# An antibody Fv against a zinc-binding domain from Spirochaetota

A lysine just past the end of a beta strand holds out its positive charge at one edge of this binding site. It belongs to the target, a zinc-binding domain-containing protein from Spirochaetota, of which the sequence here may be a single domain. Every structure and binding change below is a computational prediction, and none has been observed in an experiment.

Target sequence: MSFKKKNIHPILKHTPFLGSGRNKIIHSTENPCPEAYLVDVDDRWYIKSIPDGGYVRCPKCFPSKDR

Starting Fv, heavy and light variable domains: VH: QVQLQESGPELVKPGASVKISCKASGYTFTDDYMSWVKQSNGKSLEWIGIIDPDVSDTNYNQKFKGKATLTVDQASSTAYMQLNSLTSEDSAVYYCVRLEIRNVAMDYWGQGTTLTVSS VL: DIVLTQSPSSIYASLGERVTLTCKASQDVKKYLNWFQQKPGKSPKTLIYRASRLMDGVPSRFSGGGSGQDYSLTISSLEFEDIGIYYCLQDYQEPITFGGGTRLEIK

Numbering runs sequentially along each chain and follows no antibody scheme. Binder residues are labelled heavy or light. The lysine is target Lys48, and the site also takes in the strand from Arg44 to Ile47, the helical Val41 and Asp42, and a loop running through His9 to Thr15. Each candidate is built on the best design so far, called the reference, and compared with it.

## The strand and the neighboring loop

The binder with heavy I50M + R102M and light D91H should bind the target less avidly than the reference, which is the starting design. Heavy Arg102, in CDR-H3, lies against target Trp45 and pairs its backbone with that of Tyr46. The backbone of light Asp91 hydrogen-bonds to target His9, while heavy Ile50 only grazes Ile11. The candidate cannot be placed reliably on the target, so the contacts do not reveal which mutation is responsible.

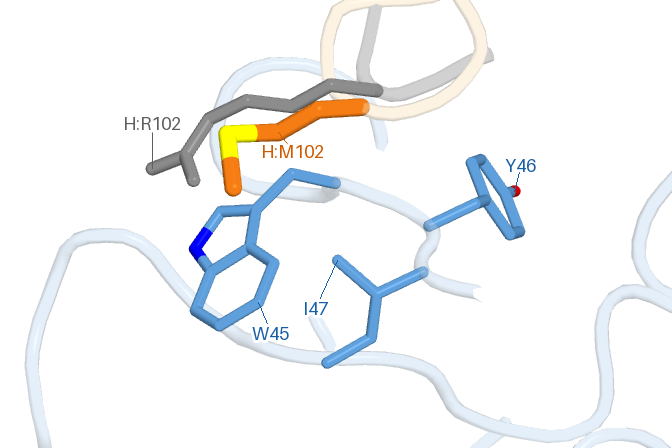
Heavy R102M is shown beside target Trp45, Tyr46 and Ile47, with the old side chain gray, the new one orange and the target's residues blue. These views use one predicted model apiece and draw its polar contacts as dashes; only those that persist from model to model count as bonds in the text.

A change is made to the binder: light Y32N + Y92D. The predicted outcome for binding is about the same, and the reference stays. Light Tyr32, in CDR-L1, rests against target His9 and hydrogen-bonds to Tyr46, whereas asparagine merely brushes His9. Light Tyr92, in CDR-L3, covers target Pro10, whereas aspartate makes only glancing contact with Pro10 and Ile11. The contacts thin out without an evident penalty, which suggests that these rings add little net benefit in the starting design.

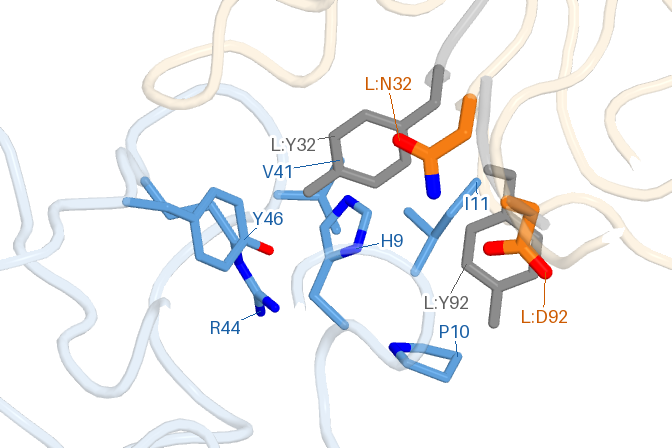
Light Y92D and Y32N are shown with target His9, Pro10, Ile11, Val41, Arg44 and Tyr46.

The predicted binding call for heavy Y33A and light Y32F is a loss. Heavy Tyr33, in CDR-H1, leans on target Leu12 and hydrogen-bonds to Thr15, and alanine is too short to be likely to do either. Phenylalanine at light 32 keeps the ring but lacks the hydroxyl that bonds to target Tyr46. No dependable pose emerges. Since the previous candidate also gives up that hydroxyl, suspicion falls more on the heavy mutation, though it is not isolated.

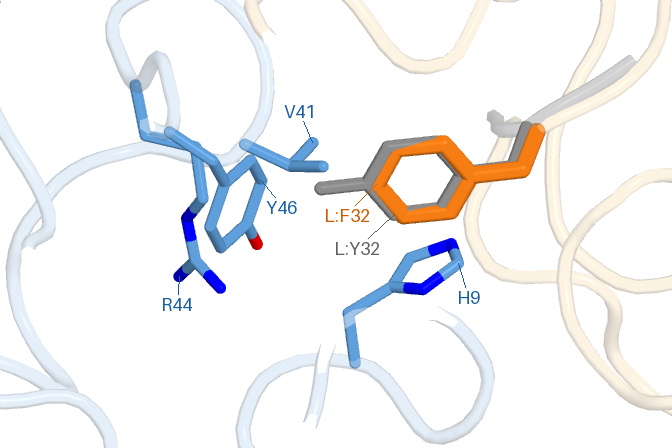
Light Y32F is shown among target His9, Val41, Arg44 and Tyr46.

The model suggests that heavy D57K and light Y32L + R53T leave affinity lower than before. In the reference, heavy Asp57 in CDR-H2 touches and hydrogen-bonds to target His14, and light Arg53 in CDR-L2 reaches the backbone of target Asp42. The mutations reverse the first charge, shorten the second side chain and make light 32 purely nonpolar. Any of these could matter, and the candidate's position is too uncertain to tell.

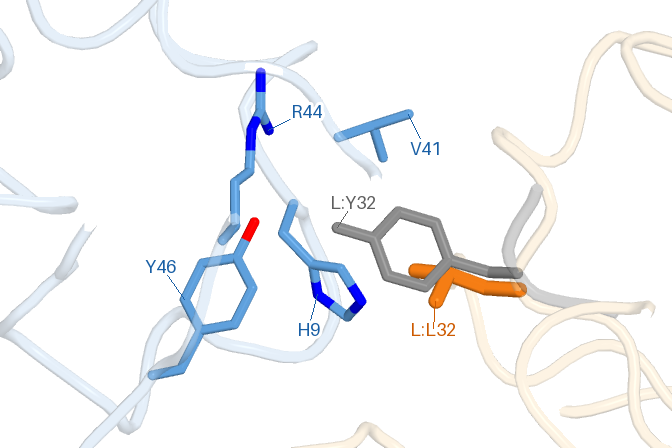
Light Y32L is shown with target His9, Val41, Arg44 and Tyr46.

With heavy Y33R and light Y32S, the binder should bind far more avidly than the reference. Heavy Arg33 trades the tyrosine's contacts with target Leu12 and Thr15 for a hydrogen bond to the backbone of Ile11. Arginine's long reach and hydrogen-bond donors suit the exposed carbonyls of a loop. Light Ser32 gives up the bond to target Tyr46 and forms one to His9.

Elsewhere, heavy Asp54 gains a salt bridge to target Lys48, heavy Val55 meets His14, and light Lys31 settles against Asp42. Heavy Ile101 loses touch with Lys48, and light Asp91 loses its backbone bond to His9. The benefit may come partly from this wider resettling and cannot be assigned to either mutation alone. Both are carried into the new reference.

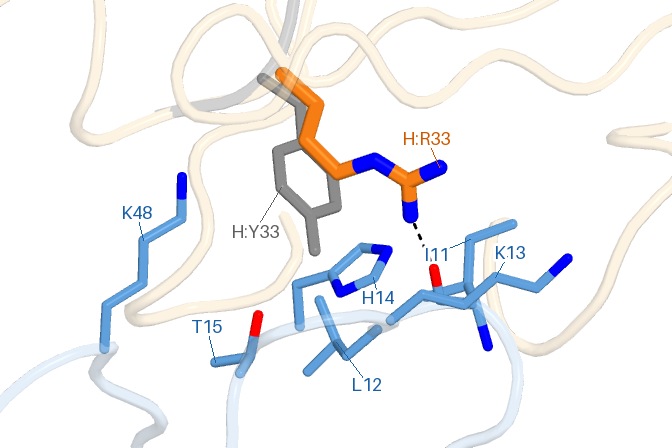
Heavy Y33R is shown with the target loop from Ile11 to Thr15 and with Lys48.

## The charged edges at Lys48 and Asp42

The binder next receives heavy D52Q and light S32N + R50N. The predicted outcome is a steep decline in binding. Heavy Asp52 forms a salt bridge with target Lys48, which neutral glutamine cannot reproduce. Light Arg50 hydrogen-bonds to the backbone of target Val41 and Arg44, probably beyond an asparagine's reach, and light Ser32 bonds to His9. With contacts on both sides of the site altered together and no trustworthy pose, the blame cannot be divided.

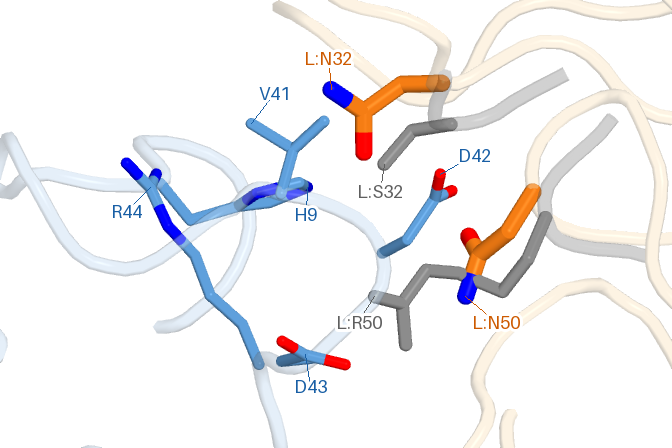
Light R50N and S32N are laid onto the earlier design's pose, with target His9, Val41, Asp42, Asp43 and Arg44 drawn.

For heavy D54E + D57W, the predicted binding call is a gain. Both mutations sit in CDR-H2. Glutamate at heavy 54 preserves the salt bridge to target Lys48 with a longer side chain. Tryptophan at heavy 57 still touches and hydrogen-bonds to target His14, and now also lies along Lys13. An indole offers a broad face to a histidine ring and to a lysine's hydrocarbon stem, which plausibly helps.

Heavy Arg33 shifts from the backbone of target Ile11 to bond with Thr15 and the His14 backbone. Heavy Ile101 moves from Thr15 back to Lys48, and heavy Val55 leaves His14. The pair is kept, and this candidate becomes the reference.

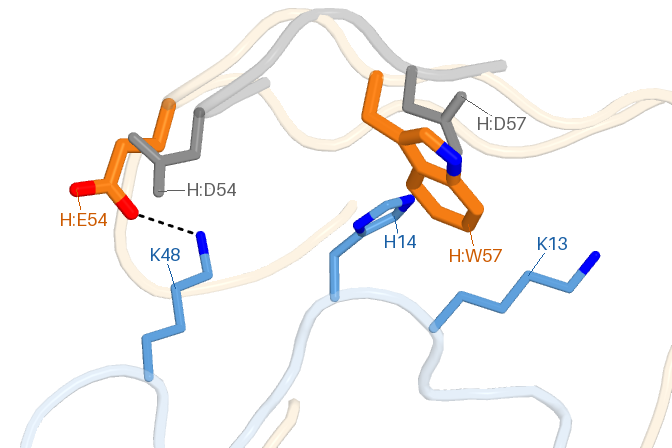
Heavy D57W and D54E are shown with target Lys13, His14 and Lys48.

The model suggests that light S52K + Q93E + E94P leaves affinity higher than before. Light Ser52 has no consistent contact, but lysine there forms a salt bridge with target Asp42, adding positive charge opposite an acidic side chain. In CDR-L3, light Glu93 rests on target Pro10 just as the glutamine does. Light Glu94, which in the reference forms a salt bridge with target Lys13, gives way to a proline nestled against Pro10 and Ile11. That nonpolar ring suits these neighbors and may also stiffen the binder's loop.

Heavy Arg33 meanwhile regains its bond to the Ile11 backbone and drops the one to His14. The mutations' separate contributions are unknown, and all three enter the reference.

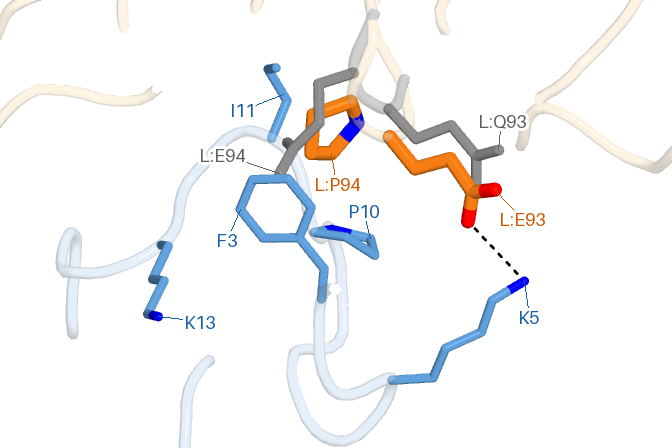
Light E94P and Q93E are shown with target Phe3, Lys5, Pro10, Ile11 and Lys13.

## The loop from His9 to Thr15

The binder with heavy R33Y and light I96F should bind far less avidly than the reference. Heavy Arg33 now hydrogen-bonds to target Thr15 and to the backbone of Ile11 and Lys13, a network that the restored tyrosine's single hydroxyl is unlikely to match. Light Ile96 sits against target Ile11, where phenylalanine may be too bulky. These are inferences from the reference, because the candidate finds no convincing placement.

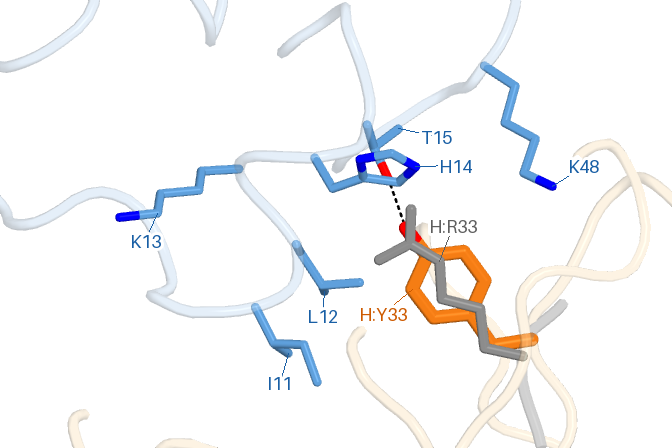
Heavy R33Y is shown beside target Ile11, Leu12, Lys13, His14, Thr15 and Lys48.

Heavy D52Q and light P94F are introduced together. The predicted outcome for binding is a large decline. Glutamine again removes the charge that heavy Asp52 presents to target Lys48. Phenylalanine replaces the compact light Pro94 beside target Pro10 and Ile11 with a larger, more mobile side chain. The binding geometry is unresolved, so either crowding or the missing salt bridge could be at work.

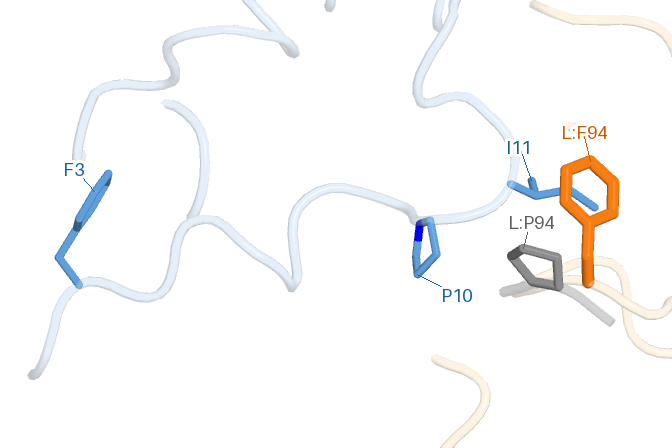
Light P94F is shown with target Phe3, Pro10 and Ile11.

The predicted call for heavy T30L and light R53N + Y92N is a large loss in binding. Heavy Leu30 keeps the threonine's hydrogen bond to target Lys48, which is made through the binder's backbone. Light Asn53 has no lasting contact, forfeiting the arginine's bond to the Asp42 backbone. In this reference, light Tyr92 lies across target His9 and Pro10 and pairs its backbone with that of Ile11. Asparagine retains the pairing and adds a backbone bond to His9, but loses the ring's packing.

Heavy Trp57 also loses its bond to target His14, and light Asp91 its backbone bond to His9, which is present again in the reference. A new contact between heavy Leu99 and target Ile11 apparently does not compensate.

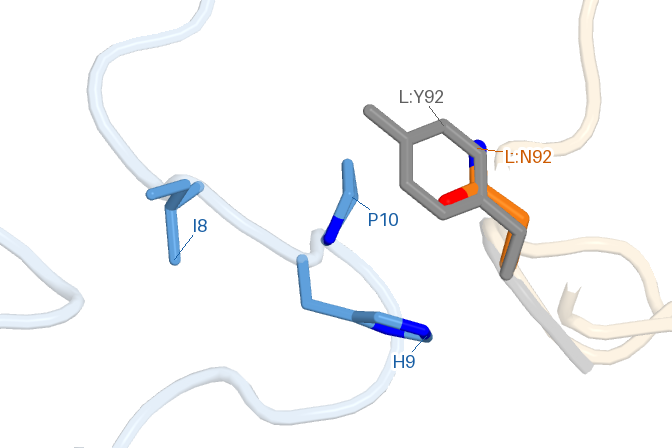
Light Y92N is shown with target Ile8, His9 and Pro10.

The model suggests that heavy D31E + I101W and light Y92W leave affinity much lower than before. Heavy Asp31 only skims target Lys48, but heavy Ile101 fits against both Tyr46 and Lys48, and light Tyr92 against His9 and Pro10. Tryptophan may overfill either of those occupied spaces. Without a credible pose, that remains conjecture.

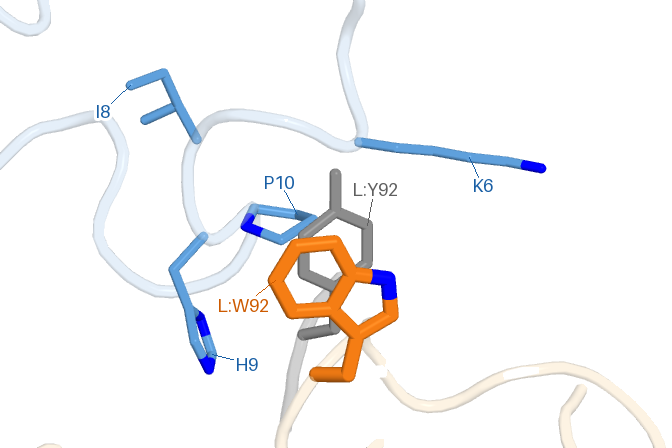
Light Y92W is shown with target Lys6, Ile8, His9 and Pro10.

With heavy N59K and light Y92S, the binder should bind much less avidly than the reference. Heavy 59 makes no sustained contact as either residue. Light Ser92 forms a backbone bond to target His9 but loses both the tyrosine's packing and its backbone pairing with Ile11. As with asparagine there, the bonds from heavy Trp57 to His14 and from light Asp91 to His9 disappear, while heavy Arg33 picks up contact with Leu12.

Light Tyr92 therefore seems to matter more here than in the starting design, where it has fewer contacts and aspartate is tolerated. Still, the added lysine could be unfavorable near a basic target loop even without touching it.

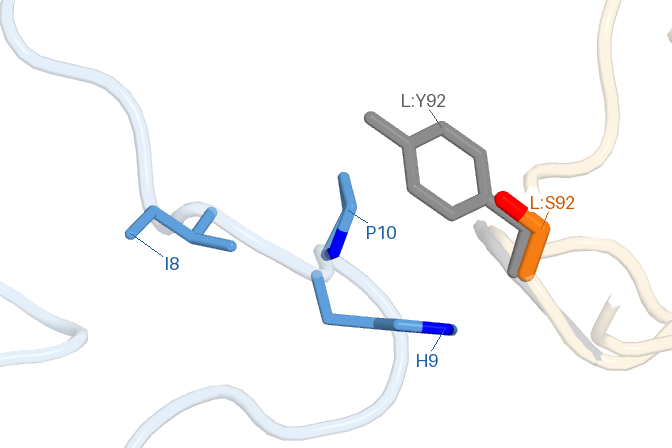
Light Y92S is shown beside target Ile8, His9 and Pro10.

## The binder's CDR-H2 and CDR-L2 loops

The binder takes on heavy D52Y and light E93S. The predicted outcome is a sharp fall in binding. Tyrosine puts a bulky, neutral ring where heavy Asp52 pairs with target Lys48, and serine shortens the light side chain resting on Pro10. No pose can be trusted. Every candidate lacking heavy Asp52 shares this fate, which points to the salt bridge, although each carries other mutations too.

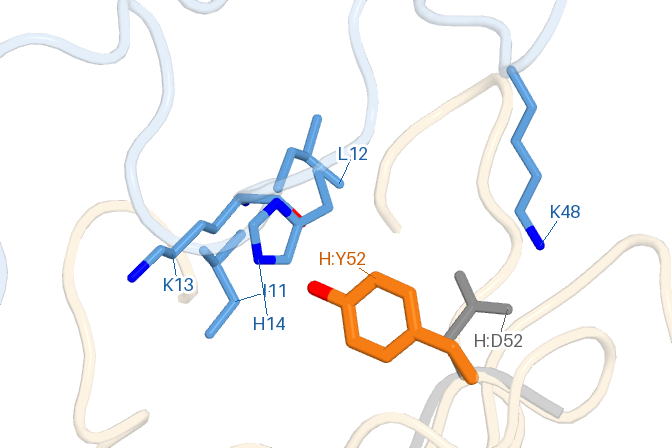
Heavy D52Y is laid onto the earlier design's pose, with target Ile11, Leu12, Lys13, His14 and Lys48 drawn.

For light R50Y + K52Y, the predicted binding call is a large loss. Light Tyr50 keeps a bond to the backbone of target Val41 and presses against that residue, but lacks the arginine's bond to the Arg44 backbone. Light Tyr52 hydrogen-bonds to target Asp42 in place of the lysine's salt bridge. Both rings make contact, so the likely problem is the loss of positive charge and hydrogen bonding at this acidic patch.

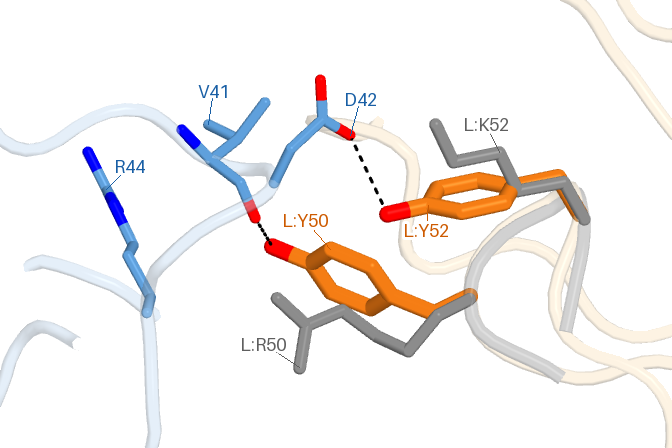
Light R50Y and K52Y are shown with target Val41, Asp42 and Arg44.

The model suggests that heavy D31S and light R53Y leave affinity lower than before. Heavy 31 stays at the fringe of target Lys48, though now without a charge. Light Tyr53 just brushes target Asp42, where arginine bonds to the backbone, and heavy Arg33 loses its bond to the Ile11 backbone. Threonine, asparagine and tyrosine at light 53 all appear in candidates predicted to be weaker, consistent with a need for a long, positive side chain.

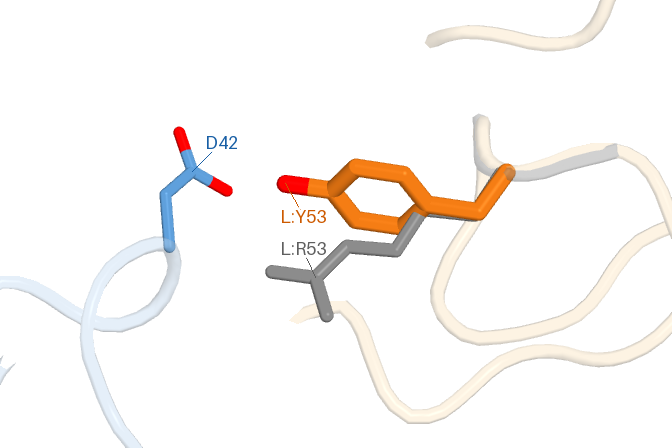
Light R53Y is shown next to target Asp42.

## The whole interface

The best design overall combines heavy Y33R + D54E + D57W with light Y32S + S52K + Q93E + E94P. It is predicted to bind far better than the starting design, and its interface is modelled with confidence.

Final Fv sequence: VH: QVQLQESGPELVKPGASVKISCKASGYTFTDDRMSWVKQSNGKSLEWIGIIDPEVSWTNYNQKFKGKATLTVDQASSTAYMQLNSLTSEDSAVYYCVRLEIRNVAMDYWGQGTTLTVSS VL: DIVLTQSPSSIYASLGERVTLTCKASQDVKKSLNWFQQKPGKSPKTLIYRAKRLMDGVPSRFSGGGSGQDYSLTISSLEFEDIGIYYCLQDYEPPITFGGGTRLEIK

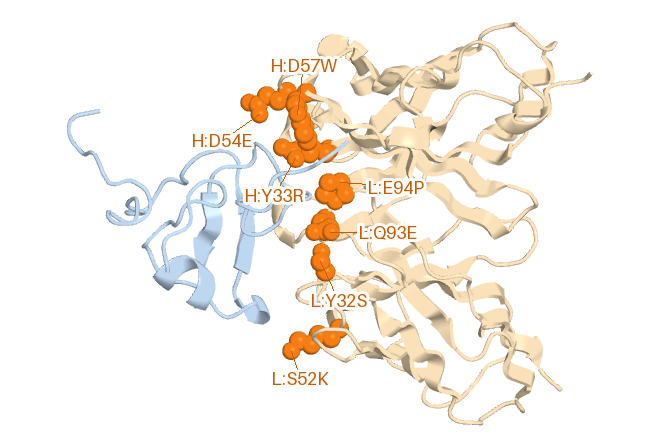
The whole final complex is shown with the target pale blue, the binder pale orange and the side chains that differ from the start as orange spheres.

The predictions favor a binder that meets each charged edge with the opposite charge. Target Lys48 takes acidic partners at heavy 52 and 54. The patch around target Asp42 takes long, basic side chains at light 31, 50, 52 and 53, with the lysines pairing with the carboxylate and the arginines bonding to backbone.

Along the target loop, the favored arrangement has arginine at heavy 33 reaching the backbone and Thr15, tryptophan at heavy 57 over Lys13 and His14, and a small serine at light 32 bonding to His9. Light Tyr92, Pro94 and Ile96 cover the stretch from His9 to Ile11. On the strand side, heavy Ile101, Arg102 and Val104 supply packing around target Trp45 and Tyr46, and Arg102 adds backbone pairing.

The predictions argue against neutralizing heavy Asp52, stripping positive charge from CDR-L2, replacing light Tyr92 in this final setting, or putting larger aromatic rings at heavy 101 and light 94 or 96. Because every candidate combines mutations, these preferences are firmer as a pattern than at any single position.